Target, the type VI secretion system-associated protein TagF: MSMVAPIFQAETAVGWYGKIPAAGDFVMRQLPYPLLRAWERWMQSGLNALRQQGAQMLSQHYAVAPAWNFLLPAGLGCDAVQLGCLAPSHDRVGRHYPLAAILGVPPAEFDNALLEGAAPFYRQVGEAILGAVRQGLSVEQLSDRLAAVPGDWRGRPPRGGAGDILAVLEPGAGDQGLAWPELSLSFDARGATGFWWTHQGDGAPLQTHTHNGEPDDALFARLFGPQRGDVS

Starting binder, a nanobody: QVQLQESGGGLVQAGGSLRLSCAASGSLSNIIGLDWDRQAPGKQRELVATITRGGTTYYADSVKGRFTISRDNAKNTVYLQMNSLKPEDTAVYYCNALKEISLLRVKYYWGQGTQVTVSS

Predicted starting complex, target first:
């Protein structure tokens, strides 16, 4: 029997929160409140810290930073593994604030083998996020795009039958895997290390970063601040 | 439009208790959640306690077992009962709320804060 099951109902697994250029208010869908508050607190603290480093930090670095995919272990804001994408954004009048899209998976239902099929998820989530931030999608269009991201890639049959093994090990799966191929070997769903890498949908070069513990101002500055000495 | 007003702060000796209140003027319908945050001088604001629309509560590790958040819907008021107070609890305490203002759109509301000072 497959141990993989969706965290939420089959159609709606990805929640999101932040600002988009098409809206004047914060926008949000389907995040448990403690998770939303953990993200809000971190993102606001990180923006404040960057702003305090200089009047031009947000315009010169934050606003032009790439979108970042993430994979976070359970216990960093909620008791779930978090997969998603985070992008620098702003509202209709230009007030800076990021946009985050987040899928939570209970650690008991998470297996690193799920990462073998995660590339389409990250591609679609990142495309929806960038559509809202860079292409002017409305709140309703963003909602529709994220609702259309398939949640069923986590429900693929486990390897065990002849066809199941071949499907999981198909050469195309490896070719369409995550941009960070060692991720499935390194991630610990109950550990403390989060994994961040740039979304590849617009030709941006790959950057990778690991962070131990809860997100803090240093992580925010690494993702969206001045890029000095890549240590990955 | 919602306005939040904190009260109940003051000076208390270590080991003592205080009860903070956060009264809302305006509708709290469609509230997603309510928090108490605090900020000590020279430090960043931190979460102290959360209560969701459904009544689920969450606490920072530093206050777990000593503080209790609660809500009285009839009075549009959120409380923070603070027991076994320590000098490191000294801070300005802020009440805030997140409200769904229309489909897919949300807004935060913040109080002006109330000072809590715990003397040794």
């Amino acid at each position: 029997m497959s141990m993989v099951a969706p965290i939420f109902q089959a159609e709606t697994a990805v929640g999101w929160y932040g600002k988009i250029p098409a809206a004047g208010d914060f926008v949000m869908r389907q995040l448990p409140y403690p998770l939303l508050r953990a993200w809000e607190r971190w993102m606001q603290s990180g923006l404040n810290a960057l702003r305090q480093q200089g009047a031009q930090m947000l315009s010169q670095h934050y606003a032009v930073a790439p979108a970042w995919n993430f994979l976070l272990p359970a216990g960093l804001g909620c008791d779930a593994v978090q997969l998603g994408c985070l992008a620098p954004s702003h509202d209709r009048v230009g007030r800076h604030y990021p946009l985050a899209a987040i899928l939570g998976v209970p650690p008991a239902e998470f297996d690193n083998a799920l990462l073998e099929g995660a590339a389409p998820f990250y591609r679609q989530v990142g495309e929806a996020i960038l559509g809202a931030v860079r292409q002017g999608l409305s709140v309703e269009q963003l909602s529709d795009r994220l609702a259309a991201v398939p949640g069923d890639w986590r429900g693929r049959p486990p390897r065990g039958g002849a066809g199941d093994i071949l499907a999981v090990l198909e050469p195309g799966a490896g070719d369409q895997g995550l941009a960070w191929p060692e991720l499935s070997l390194s991630f610990d769903a109950r550990g403390a290390t989060g994994f961040w890498w740039t979304h590849q949908g617009d030709g941006a070069p790959l950057q990778t970063h690991t962070h131990n513990g809860e997100p803090d101002d240093a992580l925010f500055a690494r993702l969206f601040g001045p890029q000095r000495g890549d240590v990955s | 439009q919602v306005q939040l007003q904190e009260s109940g702060g003051g000076l208390v000796q270590a080991g003592g208790s205080l009860r903070l209140s956060c009264a809302a003027s305006g509708s709290l319908s469609n509230i997603i959640g309510l928090d108490w945050d605090r900020q000590a001088p020279g430090k960043q604001r931190e979460l102290v306690a959360t209560i969701t629309r459904g009544g689920t509560t969450y606490y920072a590790d530093s206050v777990k077992g000593r503080f209790t958040i609660s809500r009285d819907n009839a009075k549009n008021t959120v409380y923070l009962q603070m027991n076994s107070l320590k000098p490191e609890d000294t801070a300005v305490y802020y009440c805030n709320a997140l409200k769904e203002i229309s489909l897919l759109r949300v807004k935060y509301y913040w109080g002006q804060g109330t000072q809590v000072t715990v003397s040794s």

The site combines a helical face of the target (Tyr33, Arg37, Glu40) with a strand running from Phe26 to Arg29, flanked by Trp16, Val139 and Ser143. Numbering is sequential along each chain, without an antibody scheme. All structures and outcomes here are computed, not measured.

## Trial 1

In CDR3, binder Leu104 rests against target Trp16, Arg29 and Val139, while Arg105 touches Val139 and forms a salt bridge with Glu140. Where does the L104Y, R105I variant land relative to the starting design?

Prediction: Above it, making this the baseline. Tyr104 keeps leucine's contacts and adds a hydrogen bond to target Ser143; Ile105 trades the salt bridge for contact with Asp25. The ring may fill its space better, but the changes share the credit.

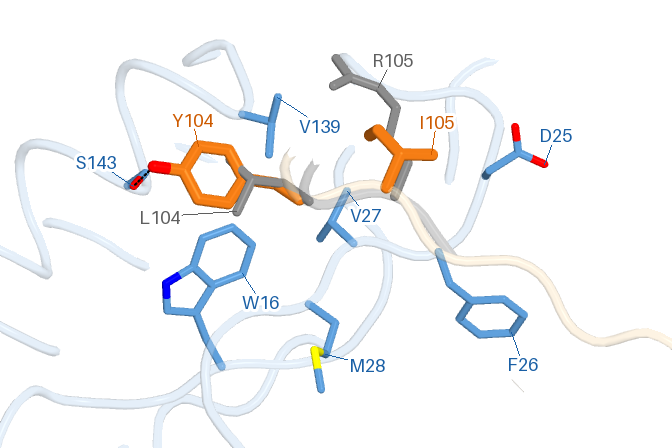
L104Y and R105I near target Trp16, Asp25 and Ser143, with old side chains gray, new ones orange and target residues blue. Dashes in these pictures mark polar contacts in a single prediction; some don't hold up in repeat predictions, and the text doesn't count them.

## Trial 2

Binder Asp35 bonds to target Tyr33 and Arg37, and Tyr58 lies against Pro34 and the target's N-terminal segment. How would D35E with Y58R change the interaction?

Prediction: It would weaken it greatly, so the baseline stays. No reliable bound arrangement emerges. Glutamate may be too long for aspartate's bonds, or arginine may suit the nonpolar patch poorly.

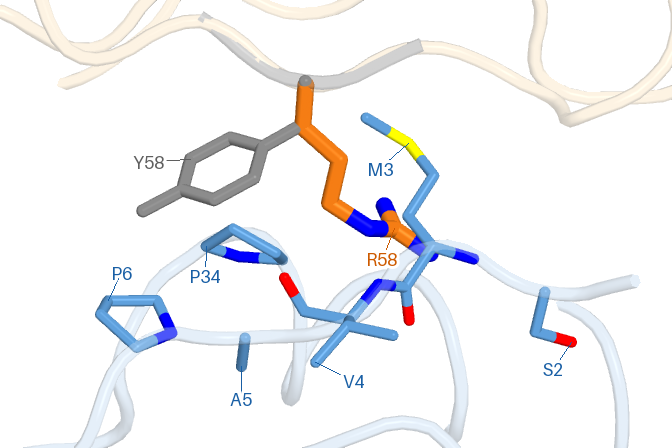
Y58R, laid onto the earlier design's pose, near target Met3, Val4, Pro6 and Pro34.

## Trial 3

Binder Ile32 touches target Met28 and Tyr33, while Thr52 only grazes Tyr33 and Pro34. What is the expected affinity change for I32D with T52P?

Prediction: A large decrease, and both are dropped. Pro52 meets target Tyr33, but Asp32 finds no stable partner. Charge beside a hydrophobic surface is a plausible cost, though proline could also distort CDR2.

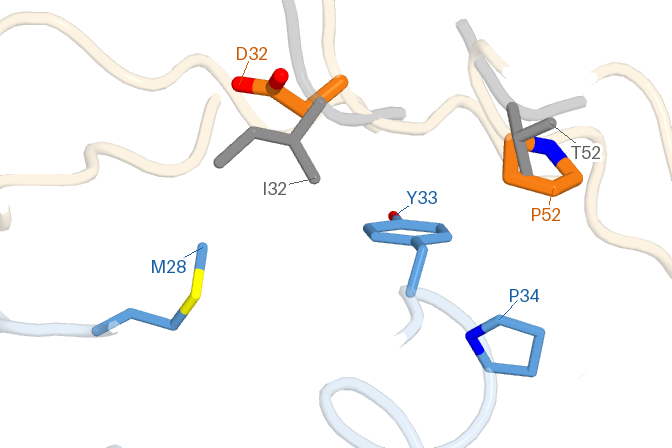
I32D and T52P beside target Met28, Tyr33 and Pro34.

## Trial 4

Binder Ile105 leans on target Asp25. Does I105N reduce affinity?

Prediction: Yes, affinity seems to decrease, so isoleucine stays. Asn105 merely brushes target Ala23, Phe26 and Val27. Isoleucine probably packs better and helps keep this stretch extended.

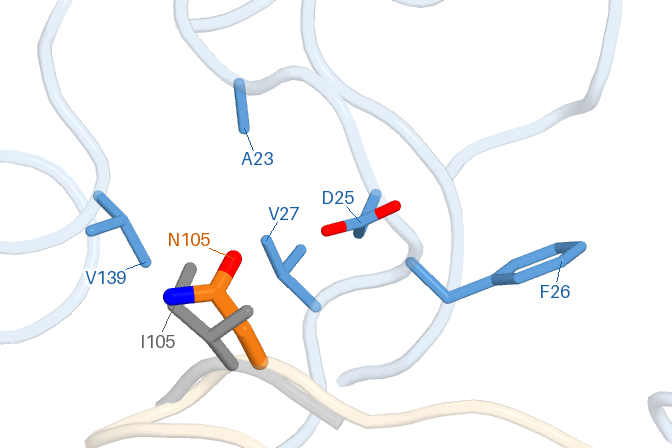
I105N near target Ala23, Asp25, Phe26 and Val27.

## Trial 5

Binder Val106 pairs its backbone with target Phe26 and touches both Phe26 and Met28. Binder Tyr108 contacts Phe26 and hydrogen-bonds to Tyr17. Where does V106L with Y108V land against the baseline?

Prediction: Far below it, and neither is kept. Leu106 retains the backbone bond but loses packing against target Phe26, and Val108 makes no lasting contact. Poorer fit at 106 and shorter reach at 108 may both contribute.

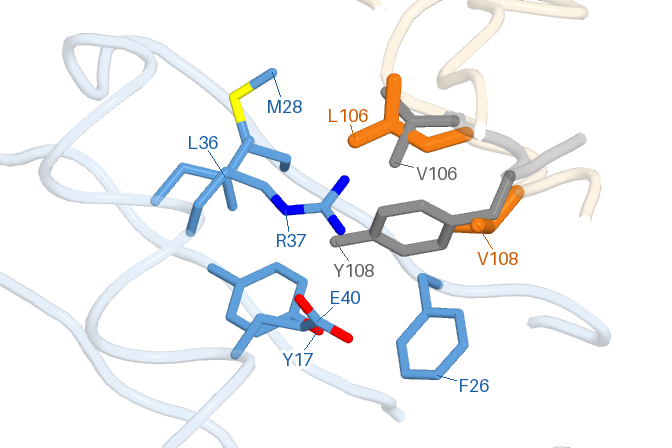
V106L and Y108V near target Tyr17, Phe26 and Met28.

## Trial 6

Binder Tyr104 and Val106 hold the target strand through backbone bonds to Met28 and Phe26. How would Y104F with V106K alter the interaction?

Prediction: It would weaken it sharply, leaving the baseline in place. The model finds no dependable pose. Lysine is the likelier cause, since it brings charge to a hydrophobic spot, but this pair cannot establish that.

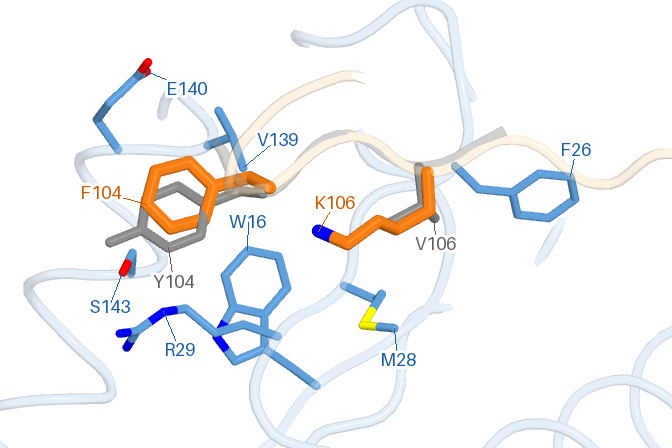
Y104F and V106K near target Trp16, Phe26 and Met28.

## Trial 7

Binder Val106 sits against target Phe26 and Met28. What affinity change is expected for V106I?

Prediction: A decrease, so valine stays. Ile106 keeps those contacts and reaches target Tyr17, but binder Ile32 loses Met28 and binder Arg45 loses its salt bridge to Glu40. Even one extra carbon may nudge the binder out of position.

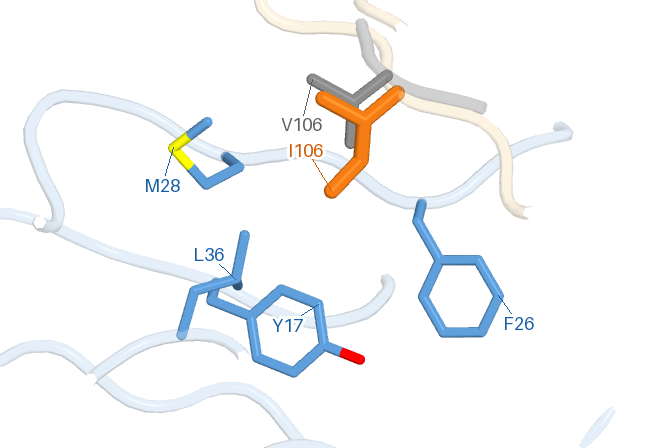
V106I among target Tyr17, Phe26, Met28 and Leu36.

## Trial 8

In CDR2, binder Thr52 skims target Tyr33 and Pro34, and Gly54 has no consistent contact. Does T52L with G54D reduce affinity?

Prediction: No, affinity seems to increase, and both join the baseline. Leu52 settles against target Tyr33, while Asp54 remains without a partner. Better nonpolar cover of the ring is a likely reason, although an indirect effect of Asp54 is possible.

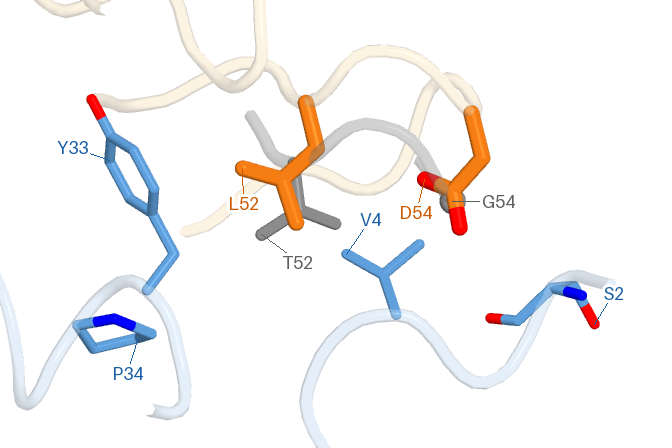
T52L and G54D with target Tyr33 and Pro34.

## Trial 9

Binder Tyr104 contacts target Trp16, Arg29 and Val139 and hydrogen-bonds to Ser143. Where does Y104F alone land?

Prediction: On par with the baseline, which keeps tyrosine. Phe104 loses only the bond to target Ser143, suggesting that the hydroxyl adds little. This also points to V106K as the main problem in trial 6.

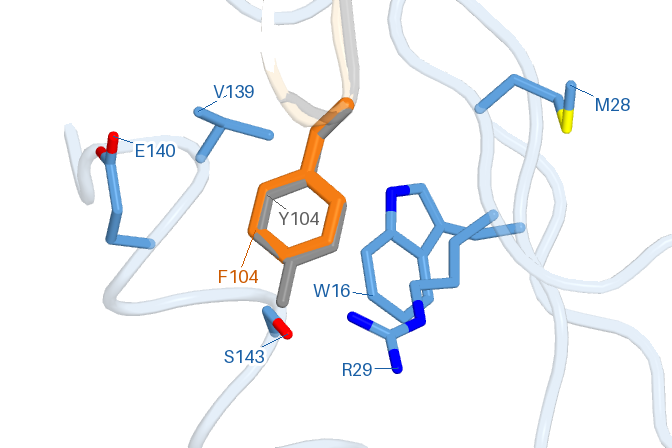
Y104F among target Trp16, Arg29, Val139 and Ser143.

## Trial 10

Binder Leu98 rests on target Tyr33. How would L98H affect the interaction?

Prediction: It would weaken it greatly, so leucine remains. His98 hydrogen-bonds to target Tyr33 and Glu40, yet the bridge from binder Arg45 to Glu40 disappears, as does the packing of binder Val106 on Phe26. The new bonds may not repay burying a polar ring and disturbing its neighbours.

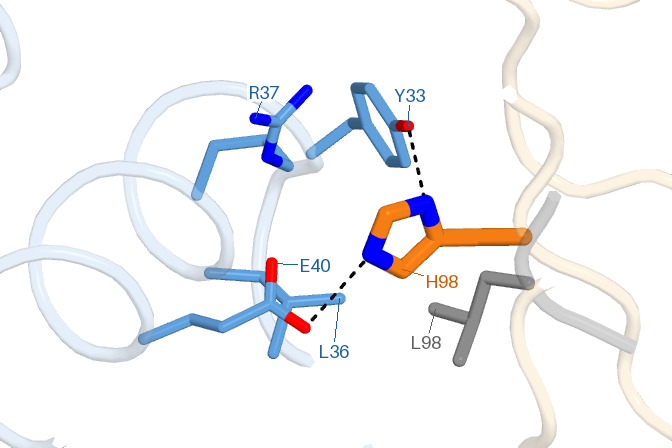
L98H near target Tyr33, Arg37 and Glu40.

## Trial 11

Binder Tyr104 lies among target Trp16, Arg29 and Val139, and Tyr108 now touches Tyr17, Phe26 and Glu40. What affinity change is expected for Y104E with Y108Q?

Prediction: A decrease, and the baseline holds. Glu104 gains a salt bridge to target Arg29 but loses Val139, while Gln108 scarcely reaches Arg37 and Glu40. The bridge apparently cannot offset the loss of aromatic packing at the two positions.

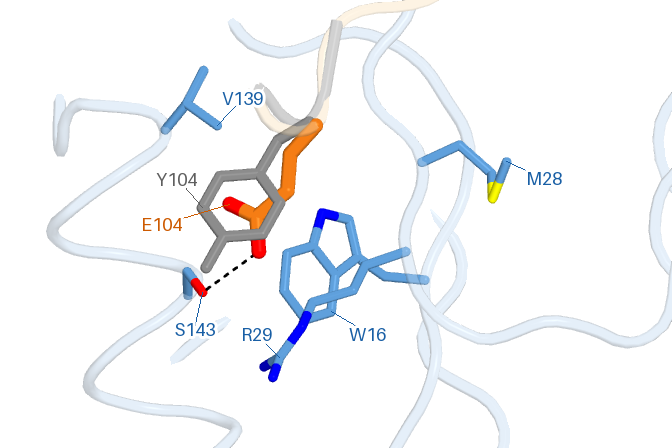
Y104E near target Trp16, Arg29 and Val139.

## Trial 12

Binder Leu52 covers target Tyr33, and Tyr108 meets Tyr17, Phe26 and Glu40. Does L52F with Y108F reduce affinity?

Prediction: No, affinity seems steady, and the baseline is unchanged. Each phenylalanine keeps its predecessor's partners, suggesting that 52 accepts a ring and that 108 needs no hydroxyl.

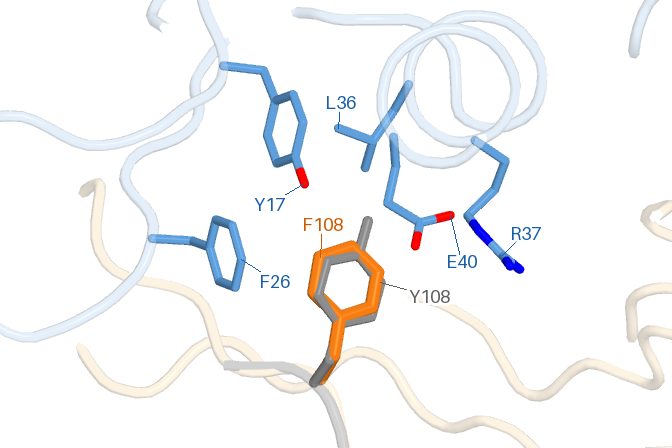
Y108F near target Tyr17, Phe26 and Glu40.

## Trial 13

Binder Tyr108 lies against target Tyr17, Phe26 and the acidic Glu40. Where does Y108R land relative to the baseline?

Prediction: Above it, and it becomes the new baseline. Arg108 hydrogen-bonds to target Tyr33 and takes over the Glu40 salt bridge from binder Arg45. These bonds probably outweigh the lost ring contacts and the nearby positive charge of target Arg37.

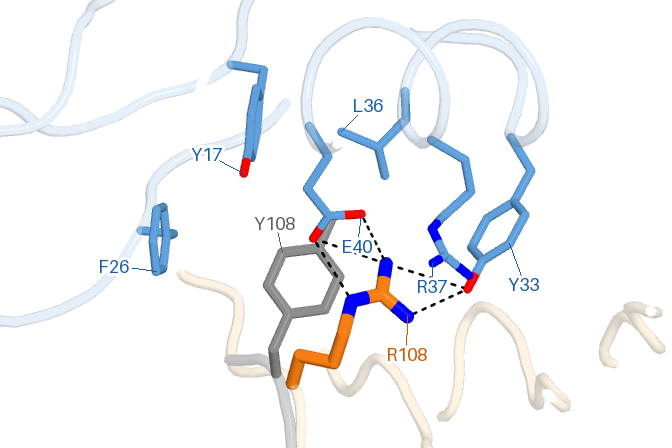
Y108R near target Tyr33, Arg37 and Glu40.

## Trial 14

Binder Thr57 grazes target Met3, and Arg108 bonds to Tyr33 and Glu40. How would T57L with R108F change the interaction?

Prediction: It likely wouldn't, so neither is adopted. Leu57 has no stable contact. Phe108 returns to target Tyr17 and Phe26, and binder Arg45 regains Glu40, which may compensate. Arginine's advantage over a ring is therefore uncertain, though T57L clouds the comparison.

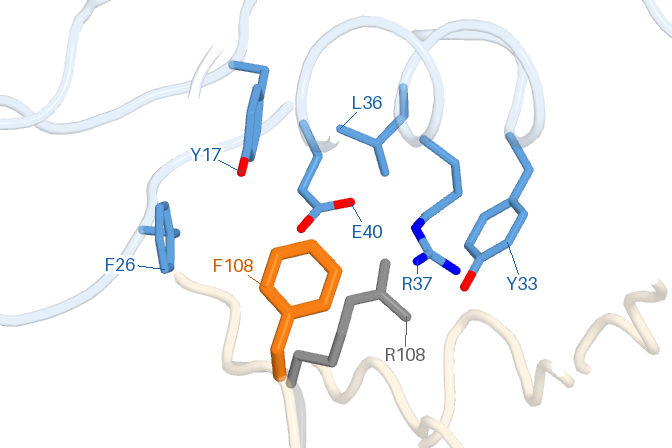
R108F near target Tyr17, Phe26, Tyr33 and Glu40.

## Trial 15

Binder Gly33 lightly touches target Tyr33, and binder Tyr104 sits by Trp16 and Ser143. What affinity change is expected for G33Y with Y104F?

Prediction: A large decrease, and both are discarded. The new tyrosine meets target Tyr33 and Leu36, but binder Ile32, Leu98 and Arg108 lose their hold on target Tyr33. Since Y104F alone is neutral, crowding by G33Y is the probable cause.

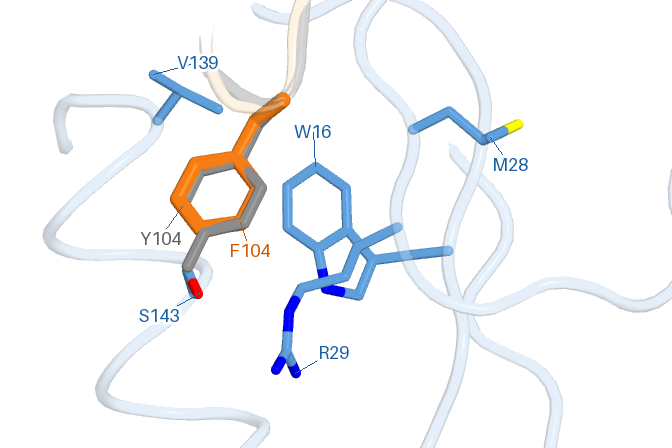
Y104F near target Trp16, Met28, Arg29 and Ser143.

## Trial 16

Binder Leu52 contacts target Tyr33, and Leu103 just brushes Val139. Does L52F with L103W reduce affinity?

Prediction: Yes, affinity seems to fall steeply, so the baseline stays. Phe52 still meets target Tyr33, and Trp103 lies against Glu140. Phe52 appears tolerated in trial 12, which casts suspicion on tryptophan, but the contacts do not explain the drop.

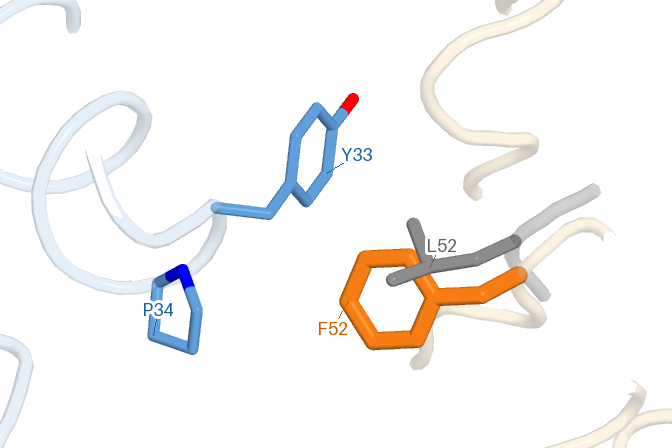
L52F beside target Tyr33 and Pro34.

## What the target favors

The best design comes from trial 13 and carries T52L, G54D, L104Y, R105I and Y108R. It is predicted to bind far better than the start, with a confidently modelled interface.

Final sequence: QVQLQESGGGLVQAGGSLRLSCAASGSLSNIIGLDWDRQAPGKQRELVATILRDGTTYYADSVKGRFTISRDNAKNTVYLQMNSLKPEDTAVYYCNALKEISLYIVKRYWGQGTQVTVSS

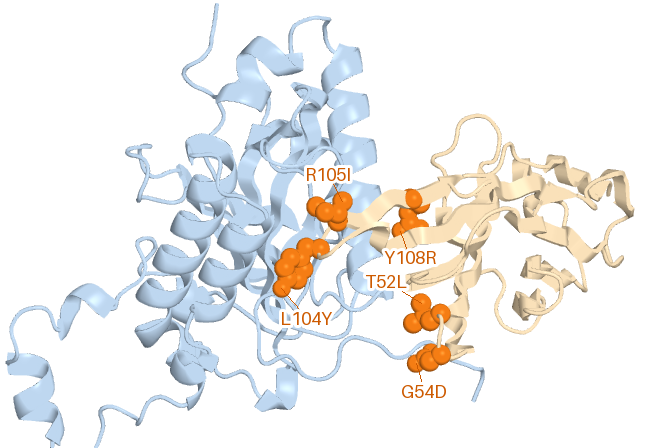
The final complex, with the target pale blue, the binder pale orange and side chains that differ from the start as orange spheres.

The predictions favor a CDR3 that pairs its backbone with target Phe26 and Met28, with an aromatic ring at binder position 104, isoleucine at 105 and a compact valine at 106. Around target Tyr33, they favor nonpolar side chains at binder positions 32, 52 and 98, with glycine leaving room at 33.

Charge appears useful where it has a partner: binder Asp35 and Asp37 face target Arg37, and binder Arg108 reaches Glu40, although a ring at 108 may serve about as well.

The predictions argue against polar replacements at 98 and 105 and extra bulk at 106. Paired changes also caution against charge at 32 or 106, large rings at 33 or 103, and a short side chain at 108. On this target, a new hydrogen bond or salt bridge is not expected to help when it costs the surrounding packing.